# Nanobody changes at the interface with a probable molybdenum cofactor guanylyltransferase

The target is a probable molybdenum cofactor guanylyltransferase from Eubacteriales.

Target sequence: MAVDIKNTGIIILAGGKSSRMGKNKAFLALGELTLVEHIIKMGKGAGINEMILVTNEVKNYEFLDVKVVEDYYPGMGPLAGIHSGLIHSKYLNNFVIPCDMPFVTTDIINKLLLDQSDCQVVVPMMDGKYQPLTAIYTRDCIPFIEQLLKENISKVIKLYDLVKTCYVELKDDASFFNINTPNDYLLAKRYIKEDSRDE

Starting nanobody: EVQLVESGGGLVQAGGSLRLSCAASGRTSDINLTGWFRQAPGKERTFVARIIWENNAPYYADSVKGRFTISRDNAKNTVYLQMNSLKPEDTAIYYCAAVAILPDGSIRIYWGQGTQVTVSS

In silico complex, binder last:
């Protein structure tokens, strides 16, 4: 049986401090929605009912209509966020995404699910580079993630040495665009304006 | 800091209308969006509507879409909630909230004290 996208969770990683724009990216306006609202709308449109936002500032996300949870291992980066999201998800398969990718589509999730049958991680490869924060993780990863976190290992790709990982070649296109800088934001605004025009 | 003051609540018959106002003062240049939440007796606070300050784009909860309209007067830093076709289930304390993005990039939510709306059948 192929994995149905409706039986897949989405784990949204928010609140990282490594970006030049800081932690305000989730609520930046892009057209009629904020960045994170674009992701929530995409998930709802695909029939995905399990959406979890992981942050250590839960009170700041009350405007969002999703489950909001904290890390169990605070200060340990995206791997700790994935861990908390997997614990709170009711589905085996979960699509992980950062809040700064407003152009993500259901097509990407479906492409990753197509090859999922026996993998514990399904990760895109683009131009020879892993995309570990735009990937499918299963709940079967939880004990291995906990092993890494207890050993103070926070690099997500170290998980791939411990679990069965499938790699999917994908083309780099607008759906993978991250908003990391003010210039990225200006480009995103131009893109959505051009894409939404009558033609 | 940001201060929010709600007004316009009251008692109204089912099918009637009310207009709520939320006046913002203080460091209003930090405000990114303003919204309305409501809390019925014995229930959790729930989202009603929000407006993005940059472009005045509105967004509504499904339960109020088509009946409520959120708007903003840019000159007065005031957000309005026009509530039409009111129902008894709209009875709640209505809170204004603002999301501010501070100069250091951190996010802060400010809340008003709330205004009571009572819809009688």
């Amino acid at each position: 049986m192929a994995v149905d996208i409706k039986n897949t969770g989405i784990i949204i990683l928010a609140g990282g401090k490594s970006s030049r724009m800081g932690k305000n990216k989730a609520f930046l306006a892009l057209g009629e929605l904020t960045l994170v609202e674009h992701i929530i709308k995409m998930g709802k449109g695909a029939g995905i009912n399990e959406m979890i936002l992981v942050t250590n500032e839960v009170k700041n996300y009350e405007f969002l209509d999703v489950k909001v949870v904290e890390d169990y291992y605070p200060g340990m980066g995206p791997l700790a966020g994935i861990h908390s999201g997997l614990i709170h998800s009711k589905y085996l398969n979960n699509f992980v995404i950062p809040c700064d990718m407003p152009f993500v589509t259901t097509d990407i999730i479906n492409k990753l699910l197509l090859d999922q049958s026996d993998c514990q991680v399904v990760v895109p490869m683009m131009d020879g580079k892993y995309q570990p924060l735009t990937a499918i993780y299963t709940r079967d990863c939880i004990p291995f993630i906990e092993q890494l976190l207890k050993e103070n290992i926070s690099k997500v790709i170290k998980l791939y040495d411990l679990v069965k990982t499938c790699y999917v070649e994908l083309k780099d296109d607008a759906s993978f665009f991250n908003i990391n800088t003010p210039n990225d934001y200006l480009l995103a605004k131009r893109y959505i304006k051009e894409d939404s025009r009558d033609e | 800091e940001v201060q929010l003051v709600e007004s316009g609540g009251g008692l109204v018959q089912a099918g009637g209308s009310l207009r709520l106002s939320c006046a913002a003062s203080g460091r209003t240049s930090d405000i990114n969006l303003t919204g309305w939440f409501r809390q019925a007796p014995g229930k959790e606070r729930t989202f009603v509507a929000r407006i993005i300050w940059e472009n005045n784009a509105p967004y509504y909860a499904d339960s109020v879409k088509g009946r409520f309209t959120i708007s903003r007067d840019n000159a007065k830093n005031t957000v309005y909630l026009q509530m039409n076709s009111l129902k008894p289930e709209d009875t709640a304390i209505y809170y204004c909230a603002a999301v501010a993005i501070l100069p250091d990039g951190s996010i802060r939510i400010y809340w008003g004290q709330g205004t009571q709306v009572t819809v009688s059948s």

All structures and binding outcomes here are computed predictions, untested by experiment.

## CDR1 beside target F27 and F63

Trial 1 makes the binder change L33->V, which reads as a probable loss in predicted affinity. Binder L33 rests against target F63, whereas the shorter valine only grazes target F27 and T34. In this setting it seems unable to reach the F63 ring. The starting design remains the running best.

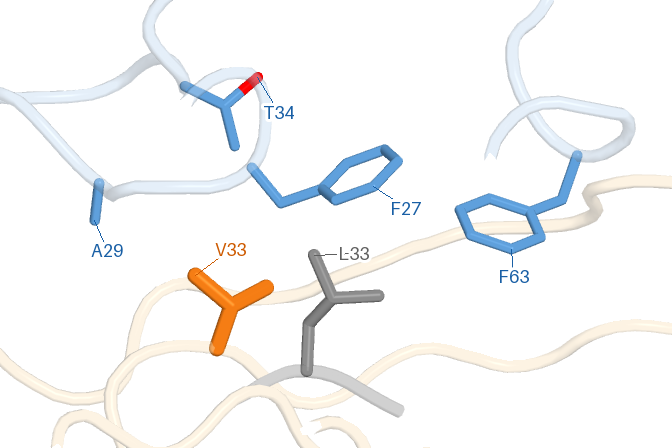
Binder L33->V near target F27, A29, T34 and F63, with the old side chain in gray, the new in orange and target residues in blue. Only one of the repeated predictions is pictured each time, with dashes for its possible hydrogen bonds; the text goes by what most predictions agree on, which may be fewer bonds.

In trial 2, the T34->A variant is predicted to be a stronger binder than the running best. Either residue only brushes target F63, but binder L33 now meets target F27, framework F47 meets target F63, and the binder I109 backbone hydrogen-bonds to target N60. Removing a branched side chain may let the surrounding residues settle closer. A34 is carried forward.

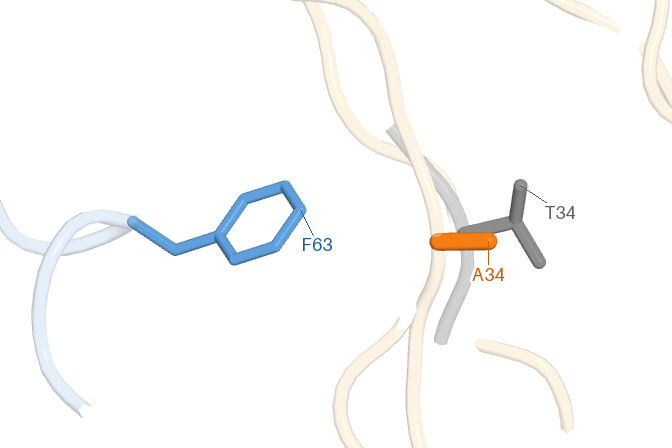
Binder T34->A beside target F63.

Trial 3 repeats L33->V, now alongside A34, and predicted affinity is raised relative to the running best. Valine keeps the leucine's contacts with target F27 and F63. Binder E54 gains contact with target A29, while binder Y59 leaves target L33. Only position 34 distinguishes this from trial 1, suggesting that alanine places the loop where a shorter side chain suffices. V33 is kept.

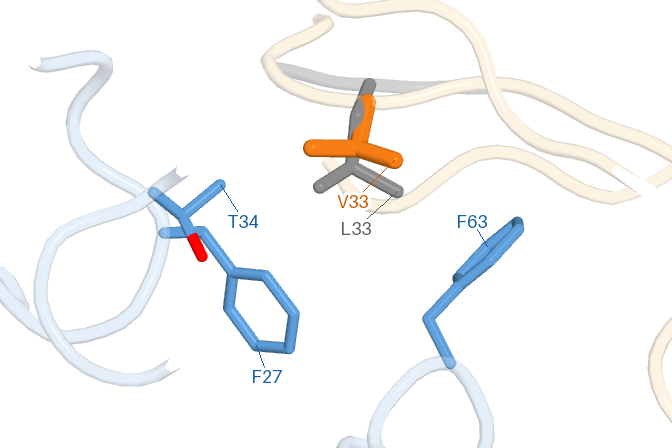
Binder L33->V with target F27, T34 and F63.

Trial 4, A34->V, is a probable large impairment in modelled binding. Alanine's faint contact with target F63 disappears and the pose shifts. Binder V33 leaves target F27 and F63 for A29, and binder N32 trades its hydrogen bond to the target F27 backbone for bonds to the A29 backbone and Y185. Valine, like threonine, branches near the backbone and may be too bulky here. A34 stays.

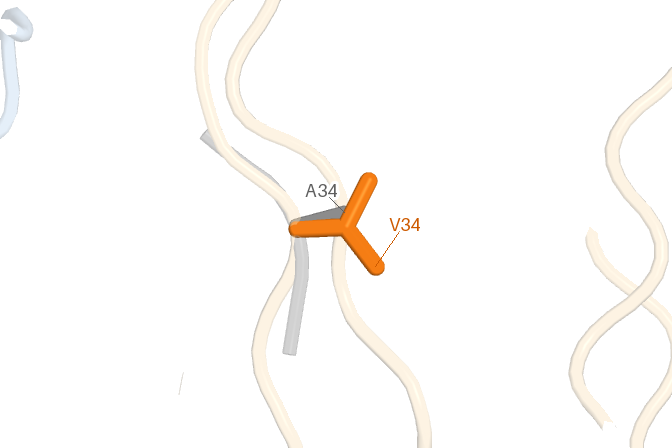
Binder A34->V, with the old binder laid onto the new pose and no target residue near enough to draw.

In trial 5, G35->P likely loses heavily to the running best on predicted binding. Glycine lightly touches target F63, while proline makes no lasting contact. The binder moves, and its V33 loses target F27 and F63. Proline's ring may impose a shape this position cannot accommodate, and the change is dropped.

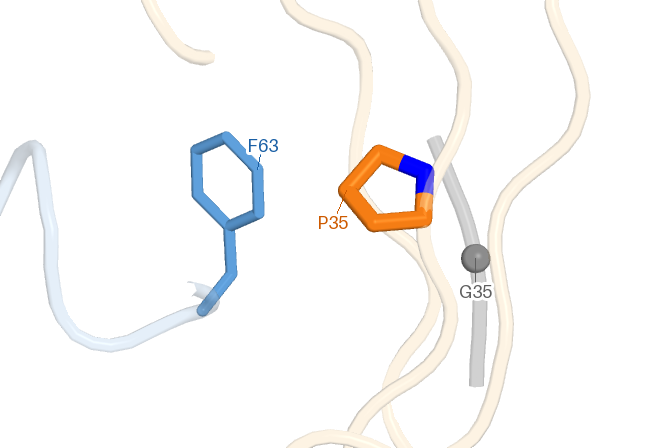
Binder G35->P beside target F63.

## CDR3 and the target loops

In trial 6, the expected effect of G105->R is that binding gets much weaker. Binder G105 shares a backbone-to-backbone hydrogen bond with target N24, whereas arginine lies against target G22. The bond from the binder I109 backbone to target N60 also goes. The N24 pairing may depend on glycine's small size or flexibility. G105 is retained.

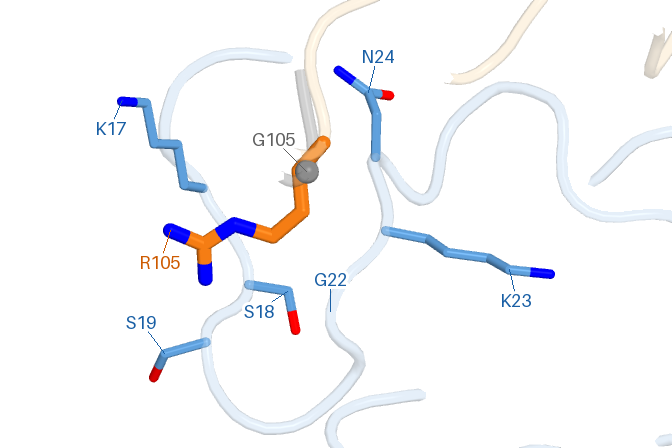
Binder G105->R near target K17, S18, S19, G22, K23 and N24.

Trial 7, I109->Q, reads as a probable gain in predicted affinity. Glutamine preserves the backbone hydrogen bond to target N60 and the packing against N60 and F63, and adds a hydrogen bond to the target E62 backbone. Its amide offers what isoleucine cannot, apparently outweighing two losses: the bond from binder N32 to the target F27 backbone, and the salt bridge from binder R45 to target E62. Q109 joins the running best.

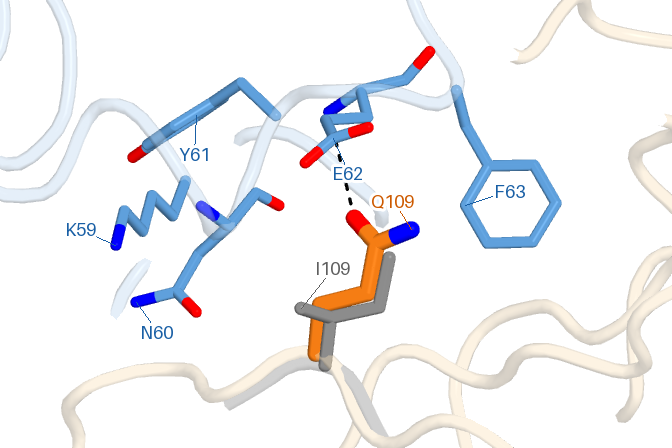
Binder I109->Q with target K59, N60, Y61, E62 and F63.

In trial 8, the A98->W variant is modelled as a far weaker binder than the running best. Alanine just reaches target F63, but tryptophan finds no stable target contact. The pose changes, separating binder N32 and V33 from target F27 and binder I52 from target T34. The large ring probably displaces the neighboring loops, and it is not kept.

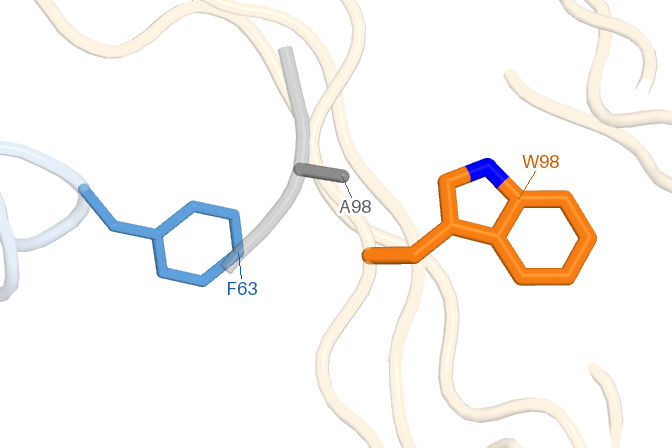
Binder A98->W beside target F63.

## The three CDRs around target E37, E62 and F63

Trial 9 introduces R50->D in CDR2, and predicted affinity is sharply lowered relative to the running best. Arginine forms a salt bridge with target E37, hydrogen-bonds to the target E32 backbone and leans on target F63. Aspartate keeps only the F63 contact and puts a negative charge near E37, plausibly turning attraction into repulsion. R50 stays.

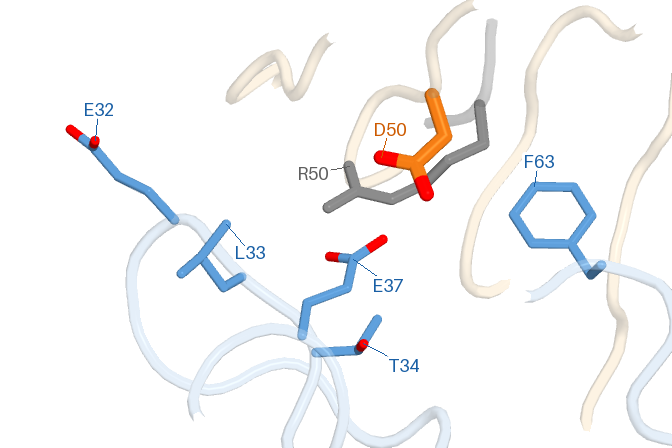
Binder R50->D with target E32, L33, T34, E37 and F63.

Trial 10, G35->F in CDR1, is a probable severe impairment in computed binding. Phenylalanine packs against target F63, which glycine only skims, but the pose shifts. Binder V33 loses target F27 and F63, and binder N32 loses target F27. The new aromatic contact seems to cost more packing than it supplies, and the change is discarded.

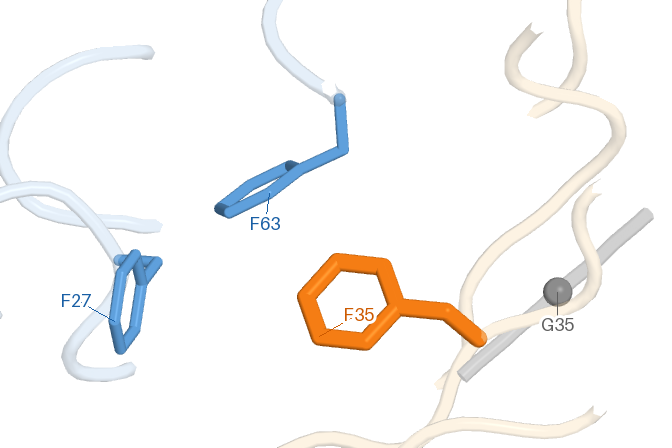
Binder G35->F near target F27 and F63.

In trial 11, Q109->E in CDR3 likely loses to the running best on predicted binding, by a wide margin. Glutamate still touches target N60, but gives up the F63 contact and the hydrogen bonds to N60 and E62. The two side chains are similar in shape, so the likely causes are the missing amide donor and the negative charge beside target E62. A restored salt bridge from binder R45 to E62 does not compensate, and Q109 remains.

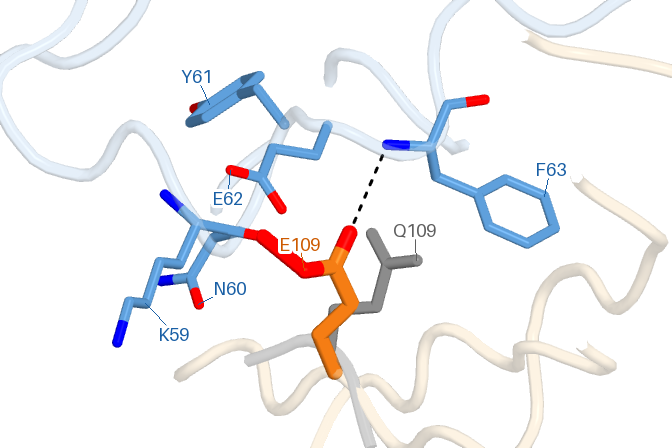
Binder Q109->E with target K59, N60, Y61, E62 and F63.

In trial 12, the expected effect of R50->Y in CDR2 is much weaker binding. The variant cannot be placed reliably on the target, so there are no new contacts to interpret. Neutral tyrosine could not reproduce arginine's salt bridge with target E37, which may contribute. The running best is unchanged.

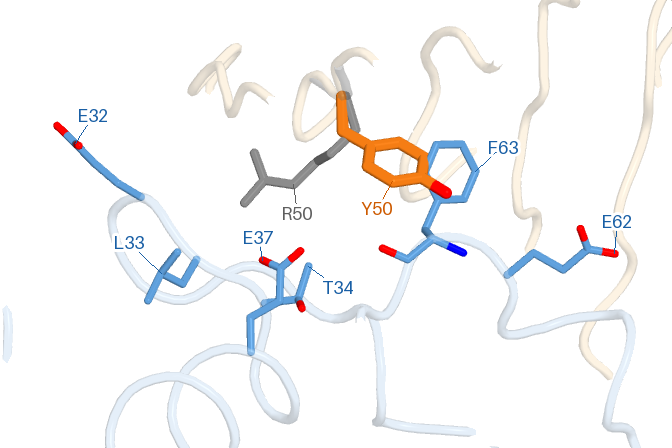
Binder R50->Y laid onto the earlier design's pose, with target E32, L33, T34, E37, E62 and F63.

## CDR3 and CDR1 along target G22 to F27

Trial 13, V99->A in CDR3, reads as a probable large loss in predicted affinity. Valine spans target F27 and F63, while alanine reaches only F63. Binder G105 also loses its bond to target N24, and binder I107 its contact with target Y61. Valine's extra carbons probably fill space by the rings and help position the loop. V99 is retained.

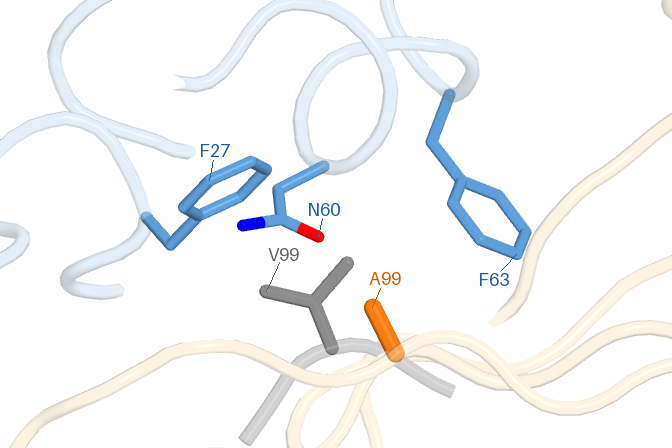
Binder V99->A with target F27, N60 and F63.

In trial 14, the G35->K variant in CDR1 is predicted to be a much weaker binder than the running best. Lysine grazes target F27 where glycine grazed F63, and in the shifted pose binder V33 again leaves both rings. Proline, phenylalanine and lysine all have this effect, suggesting little room for a side chain. G35 stays.

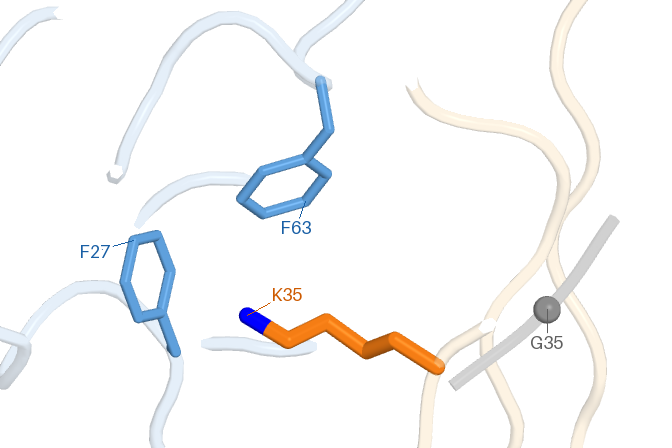
Binder G35->K near target F27 and F63.

Trial 15 makes G105->P in CDR3, and computed affinity is greatly lowered relative to the running best. Proline only brushes target G22 and K23, the backbone pairing with target N24 is gone, and binder Q109 loses its bond to target E62. Proline is rigid and lacks a backbone NH, but arginine also breaks the pairing, so a need for glycine's geometry fits both results. The change is dropped.

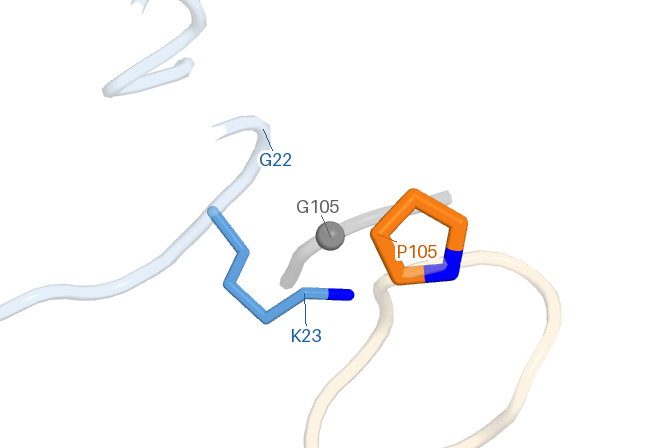
Binder G105->P near target G22 and K23.

## The whole interface

The best design overall comes from trial 7 and carries L33->V, T34->A and I109->Q. It is predicted to bind far better than the start, with a confidently modelled interface.

Final sequence: EVQLVESGGGLVQAGGSLRLSCAASGRTSDINVAGWFRQAPGKERTFVARIIWENNAPYYADSVKGRFTISRDNAKNTVYLQMNSLKPEDTAIYYCAAVAILPDGSIRQYWGQGTQVTVSS

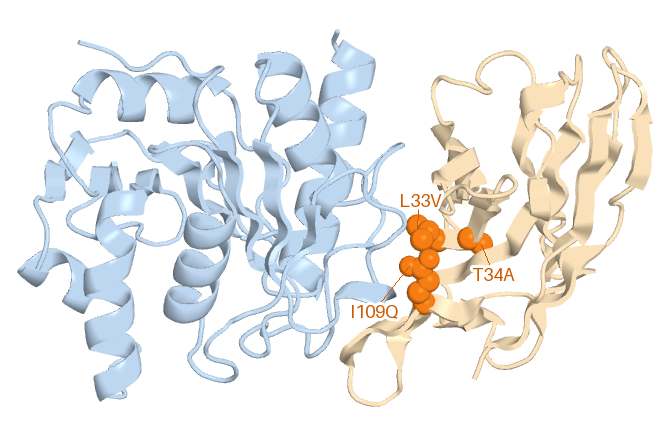
The final complex, with the target in pale blue, the binder in pale orange and side chains that differ from the start as orange spheres.

The predictions favor hydrophobic cover over target F27 and F63. Binder V33 and V99 touch both rings, with binder F37, F47 and A97 on F63 and binder I107 on F27. Valine is preferred to alanine at binder position 99, and to leucine at 33 once alanine occupies 34.

Around this patch, they favor specific polar partners: positively charged binder R50 for target E37 and the E32 backbone, the neutral amide of binder Q109 for the target E62 backbone, and binder G105 for backbone pairing with target N24.

Binder A34, G35 and A98 hardly contact the target, yet are predicted to do best when small. The changes to avoid are added bulk at those positions, proline at 35 or 105, arginine at 105, loss of the arginine at 50, and negative charge facing target E37 or E62.